Side-chain swaps in a minibinder against an Enterobacterales toxin

The target was a toxin from Enterobacterales, or possibly one domain of it.

Target sequence: MTMINTATPMTANARQALAEYQQLLTWLLGHCYGLELNDTPYHDDQAIAQQIEHGITVRETINELVEKFDLVRIERPGFSLMAQDPTLSGGDMLRARSALGLRSPVIRRLT

Starting binder sequence: SEEENAELGQEVAEAAGPGFSDGEKEYAKDRSREILSLVSRGAPMTEAEVQEAIADILFFVENFNPSGRVRRALYRALQVLREILRALQQ

Here is the predicted structure of the unmutated complex.
């Protein structure tokens, strides 16, 4: 028995959430790691939908790939240099959202 | 090193499940070693050769499902091959 029914229509909100997730994945994989979405299981929209359903963020999804495949950052000079943290930071997410024209996270107010 | 590349190629073949013939395993071993050698030495490659190497790595990862350092080495090579491909397509 199939545990997931991919024939079920997605709502407009779900399609929008999937598209945004896919945009962020595509940009971050390309910009930070030099990979395409097709280089990962997430070329399949169903795989993306599962991550969203489980509440797994784009940052977490990519950091899982980084750990599993020992990916290195490529966007800085000498991308094979040692001692660089290969994982995505919150700053990386802000830069990706800015580059894609997506809403920036609300800046936390300090009182 | 070429010794490490030979070991990694053997590990790709050993990761193969029961659905692969001895010939298919031998090919995966030799091809993985060849790709890892080309990448580590920065050997010149044509666009077609780079595209084929990328396809072969993805095939091995998806169908042989190697683990550990082999998986990591294959993805490191993939990152380099993608960079080479972008440069060739400019």
């Amino acid at each position: 028995m199939t545990m997931i029914n991919t024939a079920t229509p997605m709502t407009a909100n779900a399609r929008q959430a999937l598209a945004e997730y896919q945009q962020l994945l595509t940009w971050l994989l390309g910009h930070c790691y030099g990979l395409e979405l097709n280089d990962t299981p997430y070329h399949d929209d169903q795989a993306i939908a599962q991550q969203i359903e489980h509440g797994i963020t784009v940052r977490e999804t990519i950091n899982e790939l980084v750990e599993k495949f020992d990916l290195v950052r490529i966007e800085r000079p000498g991308f094979s240099l040692m001692a660089q943290d290969p994982t995505l930071s919150g700053g990386d997410m802000l830069r990706a959202r800015s580059a894609l024209g997506l809403r920036s996270p609300v800046i936390r107010r300090l009182t | 090193s070429e010794e490490e590349n030979a070991e990694l190629g053997q590990e790709v073949a050993e990761a193969a499940g029961p659905g692969f013939s001895d010939g298919e395993k031998e090919y995966a071993k030799d091809r993985s070693r060849e790709i890892l050698s080309l990448v580590s030495r920065g050997a010149p490659m044509t666009e077609a050769e780079v595209q084929e190497a990328i396809a072969d790595i993805l095939f091995f990862v998806e169908n042989f499902n190697p683990s550990g350092r082999v998986r990591r080495a294959l993805y490191r090579a993939l990152q380099v091959l993608r960079e080479i491909l972008r440069a060739l397509q400019q």

All structures and binding effects described here are computed predictions, and experiments might show something different.

The first step swapped Q79, in helix 4 of the binder, for methionine, and Q79M ranked far lower than the start. The glutamine had hydrogen-bonded to the backbone of target Y33 and V72 while resting against target L35 and L71. The variant could not be placed on the target with confidence. Methionine is similar in size but lacks the amide, so the missing hydrogen bonds were the likely cause.

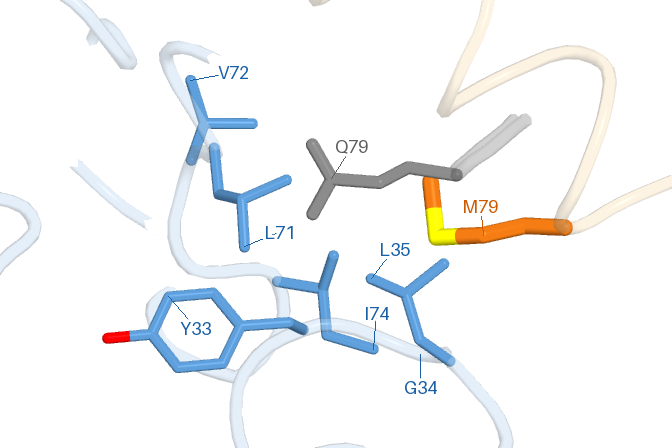
Q79M near target Y33, L35, L71 and V72, with the old side chain in gray, the new one in orange and target residues in blue. These views use one predicted model apiece and draw its polar contacts as dashes; the description keeps to bonds found in a majority of the models.

Further along helix 4, R86H was a predicted loss. The binder's arginine had donated a hydrogen bond to the backbone of G34, in a target loop, and the histidine variant gave no reliable pose. Histidine is shorter and usually uncharged, so it may have been unable to make the same link.

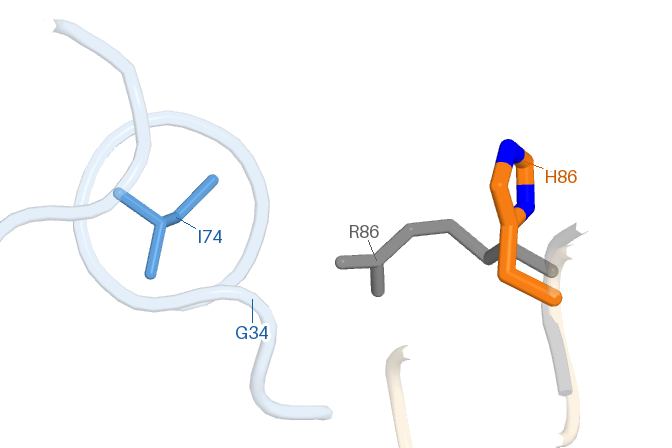
R86H beside target G34 and I74.

At the same position, R86I was expected to hurt badly. Its placement on the target was uncertain, but an isoleucine side chain cannot hydrogen-bond to target G34 at all. Together with the histidine result, this suggested a need for a long hydrogen-bond donor, and the binder kept R86.

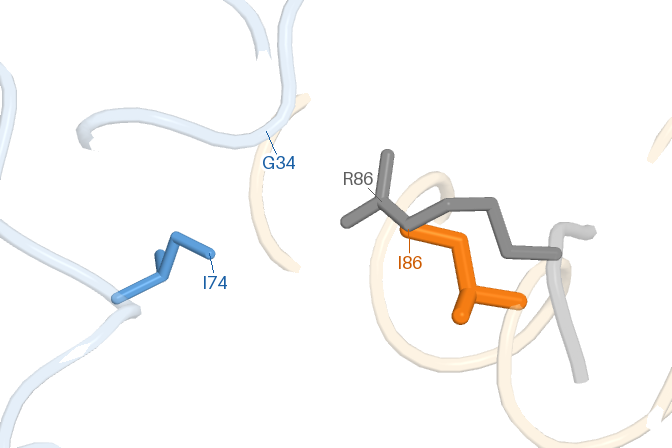
R86I, shown with target G34 and I74.

Y75S, also in helix 4, made a much weaker predicted binder. The tyrosine had lain against target F69 and L71 and hydrogen-bonded to the backbone of target D39. No dependable complex emerged with serine, which keeps a hydroxyl but probably lacked both the reach and the packing surface of the ring. The starting design remained the best so far.

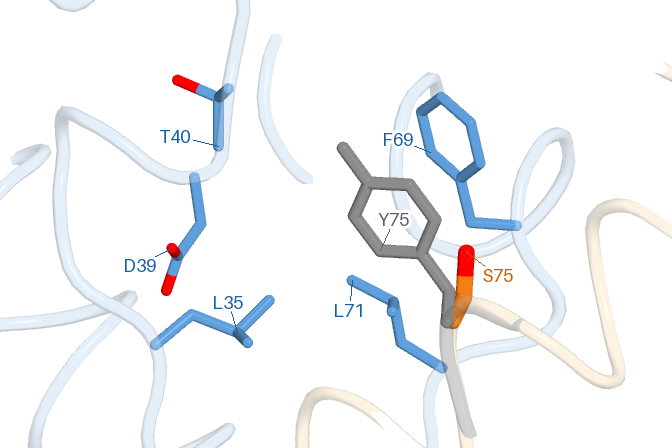
Y75S laid onto the earlier design's pose, with target L35, D39, F69 and L71.

In helix 3 of the binder, E62F ranked higher than the start. The glutamate had made no lasting contact with the target, whereas phenylalanine settled against target T40 and P41. An aromatic ring can cover the nonpolar parts of threonine and proline, so the swap probably helped by extending the interface over this loop. This variant became the best design so far.

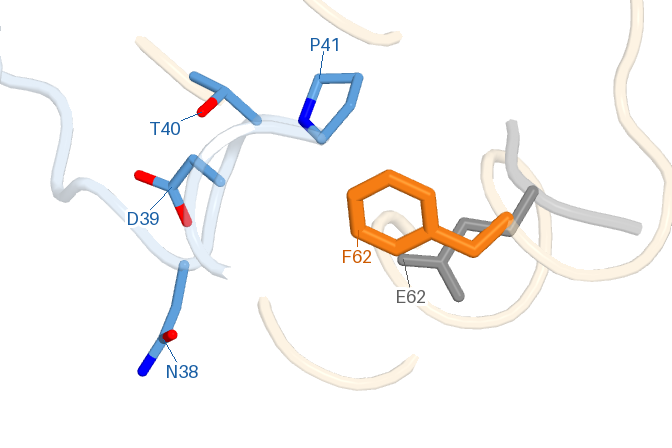
E62F next to target N38, D39, T40 and P41.

With F62 in place, the helix 4 swap R72Y brought a large predicted loss. The binder's arginine had leaned on target F69 and D70, and the tyrosine variant had no trustworthy pose to compare. A flexible, positive side chain may suit the surroundings of the acidic D70 better than a rigid, neutral ring.

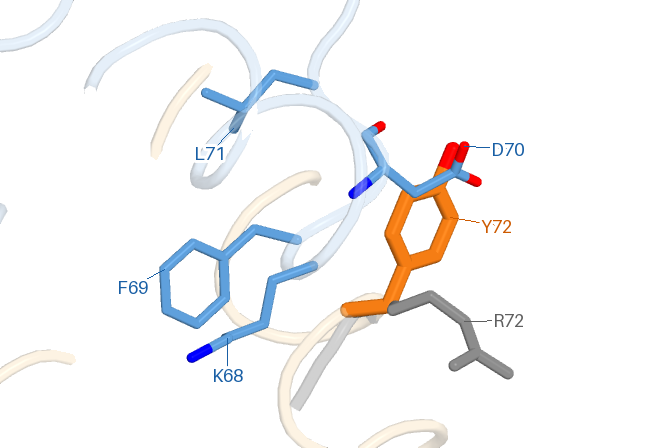
R72Y overlaid on the earlier design's pose, near target K68, F69, D70 and L71.

The next step, L78I in helix 4, ranked lower than the best design so far. Leucine had touched target L35 and D39, while isoleucine kept only D39. The two side chains are isomers, but isoleucine branches closer to the backbone, which apparently drew its bulk away from the hydrophobic L35. The binder retained L78.

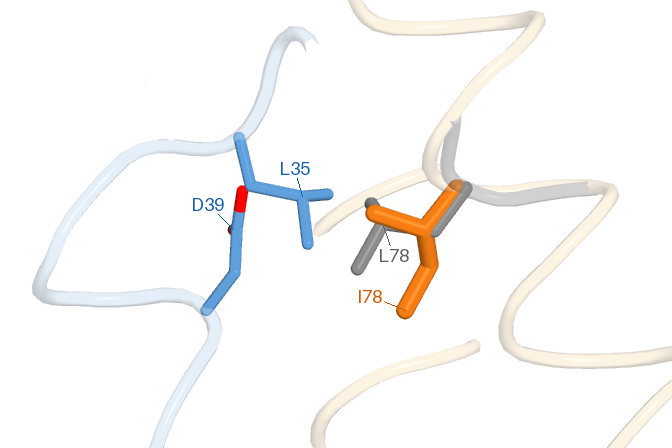
L78I with target L35 and D39.

R72K was expected to help. The binder's lysine kept the contacts that arginine had made with target F69 and D70, and it also packed against target K68. Since the positive charge was unchanged, the benefit may have come from a slimmer side chain fitting more closely where the target helix gives way to a loop. K72 was carried forward alongside F62.

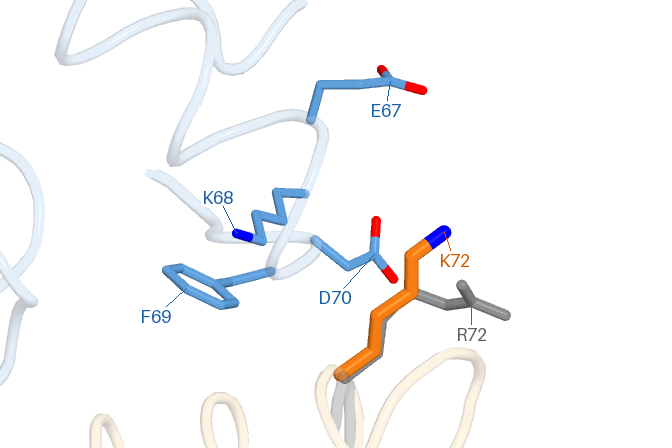
R72K beside target E67, K68, F69 and D70.

Another helix 4 swap, R82Y, ranked far lower. Arginine had packed against target E36 and formed salt bridges with target E36 and D39. Tyrosine touched target L35, E36 and D39 and hydrogen-bonded to D39, but the salt bridges were gone, and binder F62 lost contact with target P41. The new packing seemed a poor substitute for a positive charge at this acidic patch.

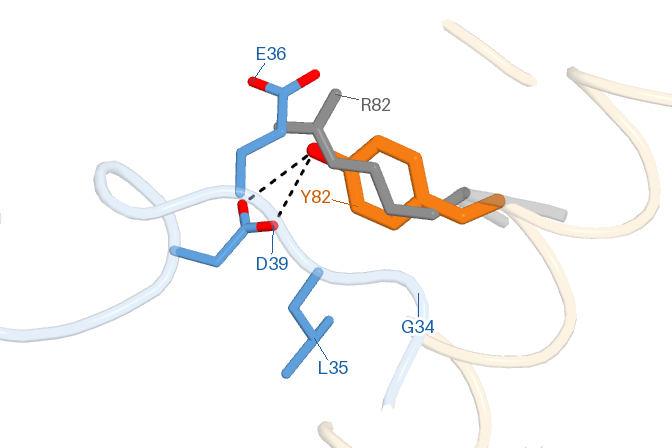
R82Y among target G34, L35, E36 and D39.

F62E, which put the starting residue back in helix 3, was a predicted loss. The ring's contacts with target T40 and P41 disappeared, and glutamate found no steady partner. This reversal showed that the predictions still favored phenylalanine once the binder carried K72, so F62 stayed.

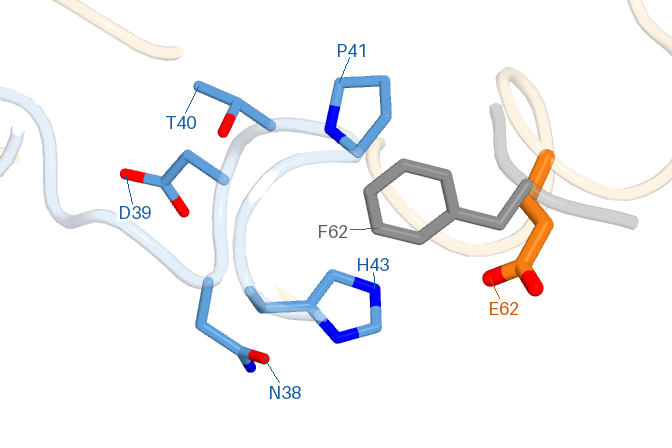
F62E near target N38, D39, T40, P41 and H43.

The Q79V variant was expected to be a much weaker binder than the best design so far. Its position on the target could not be settled. Valine is short and nonpolar, with no way to replace glutamine's hydrogen bonds to the backbone of target Y33 and V72. It is also a poorer helix former, which may have added to the cost.

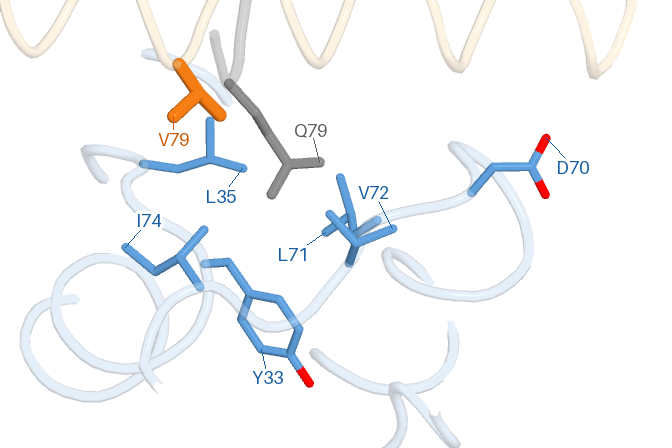
Q79V with target Y33, L35, L71 and V72.

P18G, in a binder loop, left the ranking about the same. Neither proline nor glycine made a lasting contact with the target. The two residues differ greatly in backbone flexibility, but that seemed to matter little away from the interface. The swap was not carried forward.

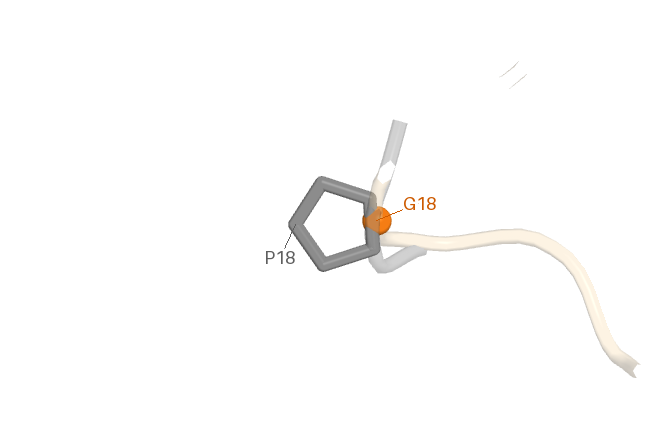
P18G, with no target residue close enough to be drawn.

Reversing a charge in helix 4 with R71E gave a predicted gain. The binder's arginine had hydrogen-bonded to the backbone of target K68 and packed against target K68 and F69. Glutamate preserved that packing and traded the hydrogen bond for a salt bridge with K68. Meanwhile, binder F62 gained contact with target D39 and lost it with P41. Replacing a like charge with an opposite one beside the target's lysine was the likeliest explanation, and E71 joined F62 and K72 in the best design so far.

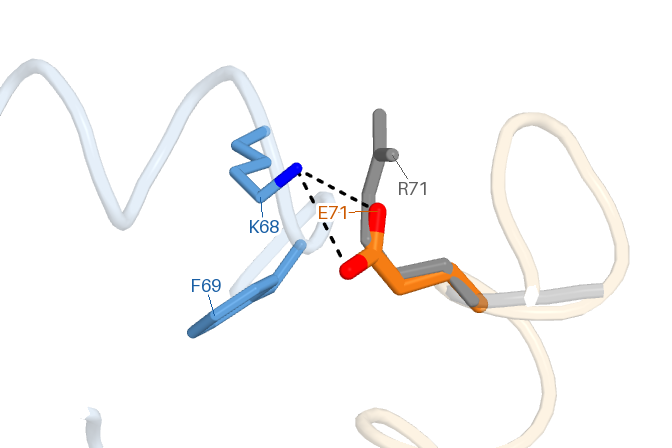
R71E next to target K68 and F69.

Made on that design, Q79I ranked far lower. Isoleucine still touched target L35, but it lost target L71 and the hydrogen bonds to target Y33 and V72. Contacts shifted elsewhere too. Binder R76 and R86 stopped packing against target V72 and G34, respectively, binder F62 exchanged target D39 for P41 and H43, and binder Y75 gained packing with target D39. The added contacts apparently could not offset what was lost.

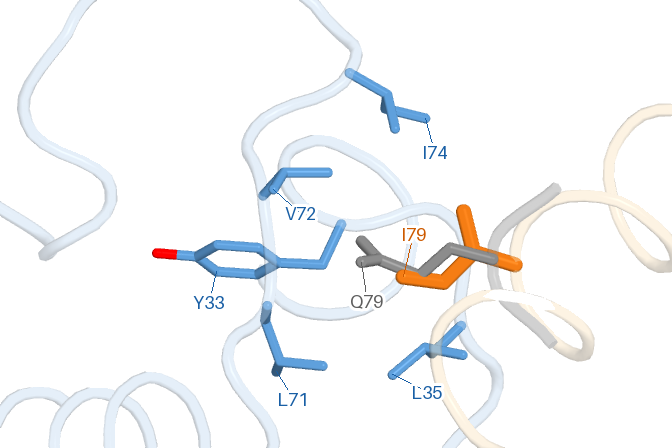
Q79I among target Y33, L35, L71, V72 and I74.

Q79K was expected to hurt severely. No convincing pose was found for it. Lysine is polar, but its side chain only donates hydrogen bonds, while glutamine's amide can both donate and accept. As with methionine, valine and isoleucine, the result pointed to a specific match between that amide and the target backbone, and the binder kept Q79.

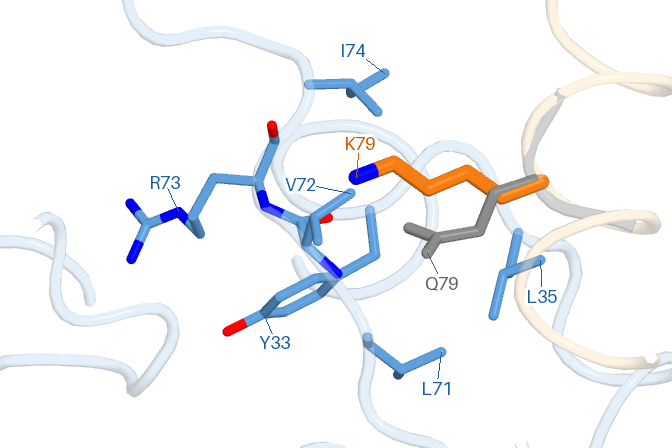
Q79K placed on the earlier design's pose, with target Y33, L35, L71 and V72.

With K72W, the design was expected to be a weaker binder. Tryptophan stayed against target F69 and D70 and replaced lysine's packing against target K68 with a hydrogen bond to its backbone, while binder F62 regained target P41. These contacts did not explain the drop. Loss of the positive charge near target D70 was one possibility, consistent with the earlier tyrosine result.

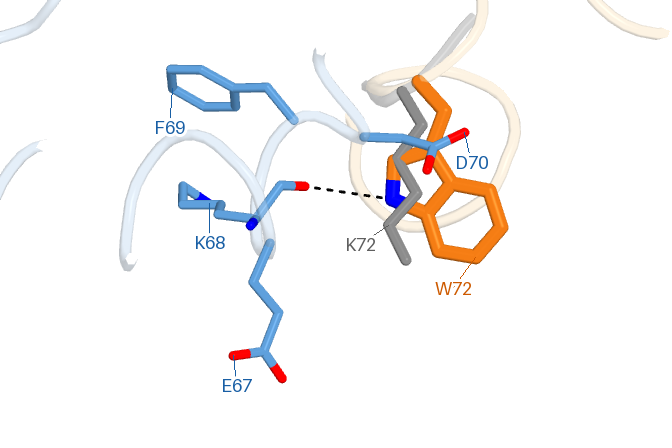
K72W beside target E67, K68, F69 and D70.

The swap E71F produced a large predicted loss. Phenylalanine touched target F69 but gave up the packing and the salt bridge with target K68, and binder F62 no longer reached target D39. This supported the idea that engaging the target's lysine was worth more here than setting one aromatic ring against another. E71 was retained.

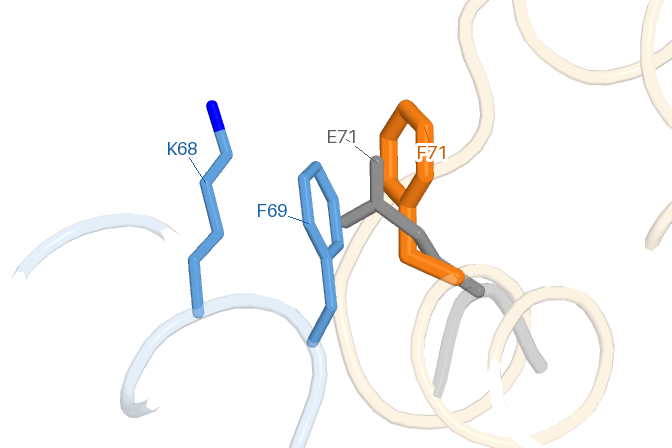
E71F with target K68 and F69.

Back in helix 3, F62L ranked lower. Phenylalanine had rested on target D39 and T40, whereas leucine, like glutamate before it, held no steady contact. Hydrophobic character alone therefore seemed insufficient, and the longer, broader ring was probably needed to reach the target loop.

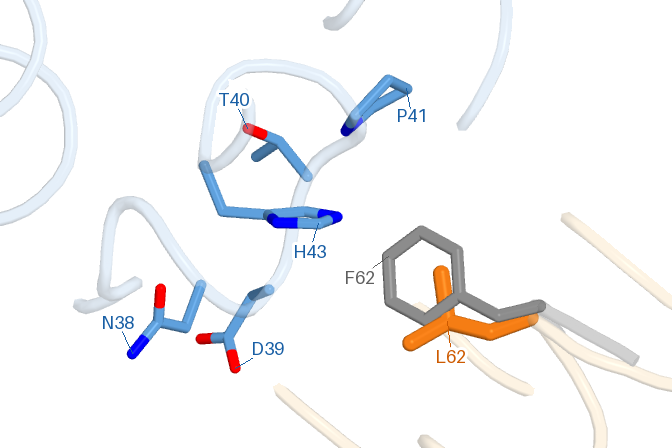
F62L near target N38, D39, T40, P41 and H43.

The best design overall combined E62F, R71E and R72K. It ranked far higher than the start, and its interface was predicted with confidence.

Final binder sequence: SEEENAELGQEVAEAAGPGFSDGEKEYAKDRSREILSLVSRGAPMTEAEVQEAIADILFFVFNFNPSGRVEKALYRALQVLREILRALQQ

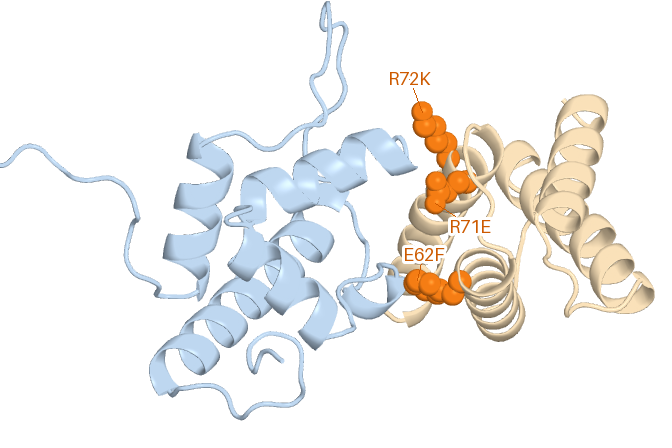
The whole final complex, with the target in pale blue, the binder in pale orange and the side chains that differ from the start as orange spheres.

Against this target, the predictions favored an interface carried mainly by binder helix 4. At its center, they preferred glutamine at 79 for the backbone of target Y33 and V72, tyrosine at 75 to span target D39, F69 and L71, and leucine at 78 to reach target L35. Around these, they favored complementary charges: glutamate at 71 facing target K68, lysine at 72 near target D70, and arginine at 82 for target E36 and D39. Arginine at 86 reached the backbone of target G34, and phenylalanine at 62 extended the interface from helix 3 onto target D39 and T40. Binder L58, R76 and E83 also touched the target but were never varied.

The predictions argued against replacing the amide at binder position 79, shortening the side chains at 62, 75 or 86, moving the branch point at 78, or putting aromatic rings in place of the charges at 71, 72 and 82. Added hydrophobic surface was favored only at 62, where it made new contacts without displacing a hydrogen bond or salt bridge to the target.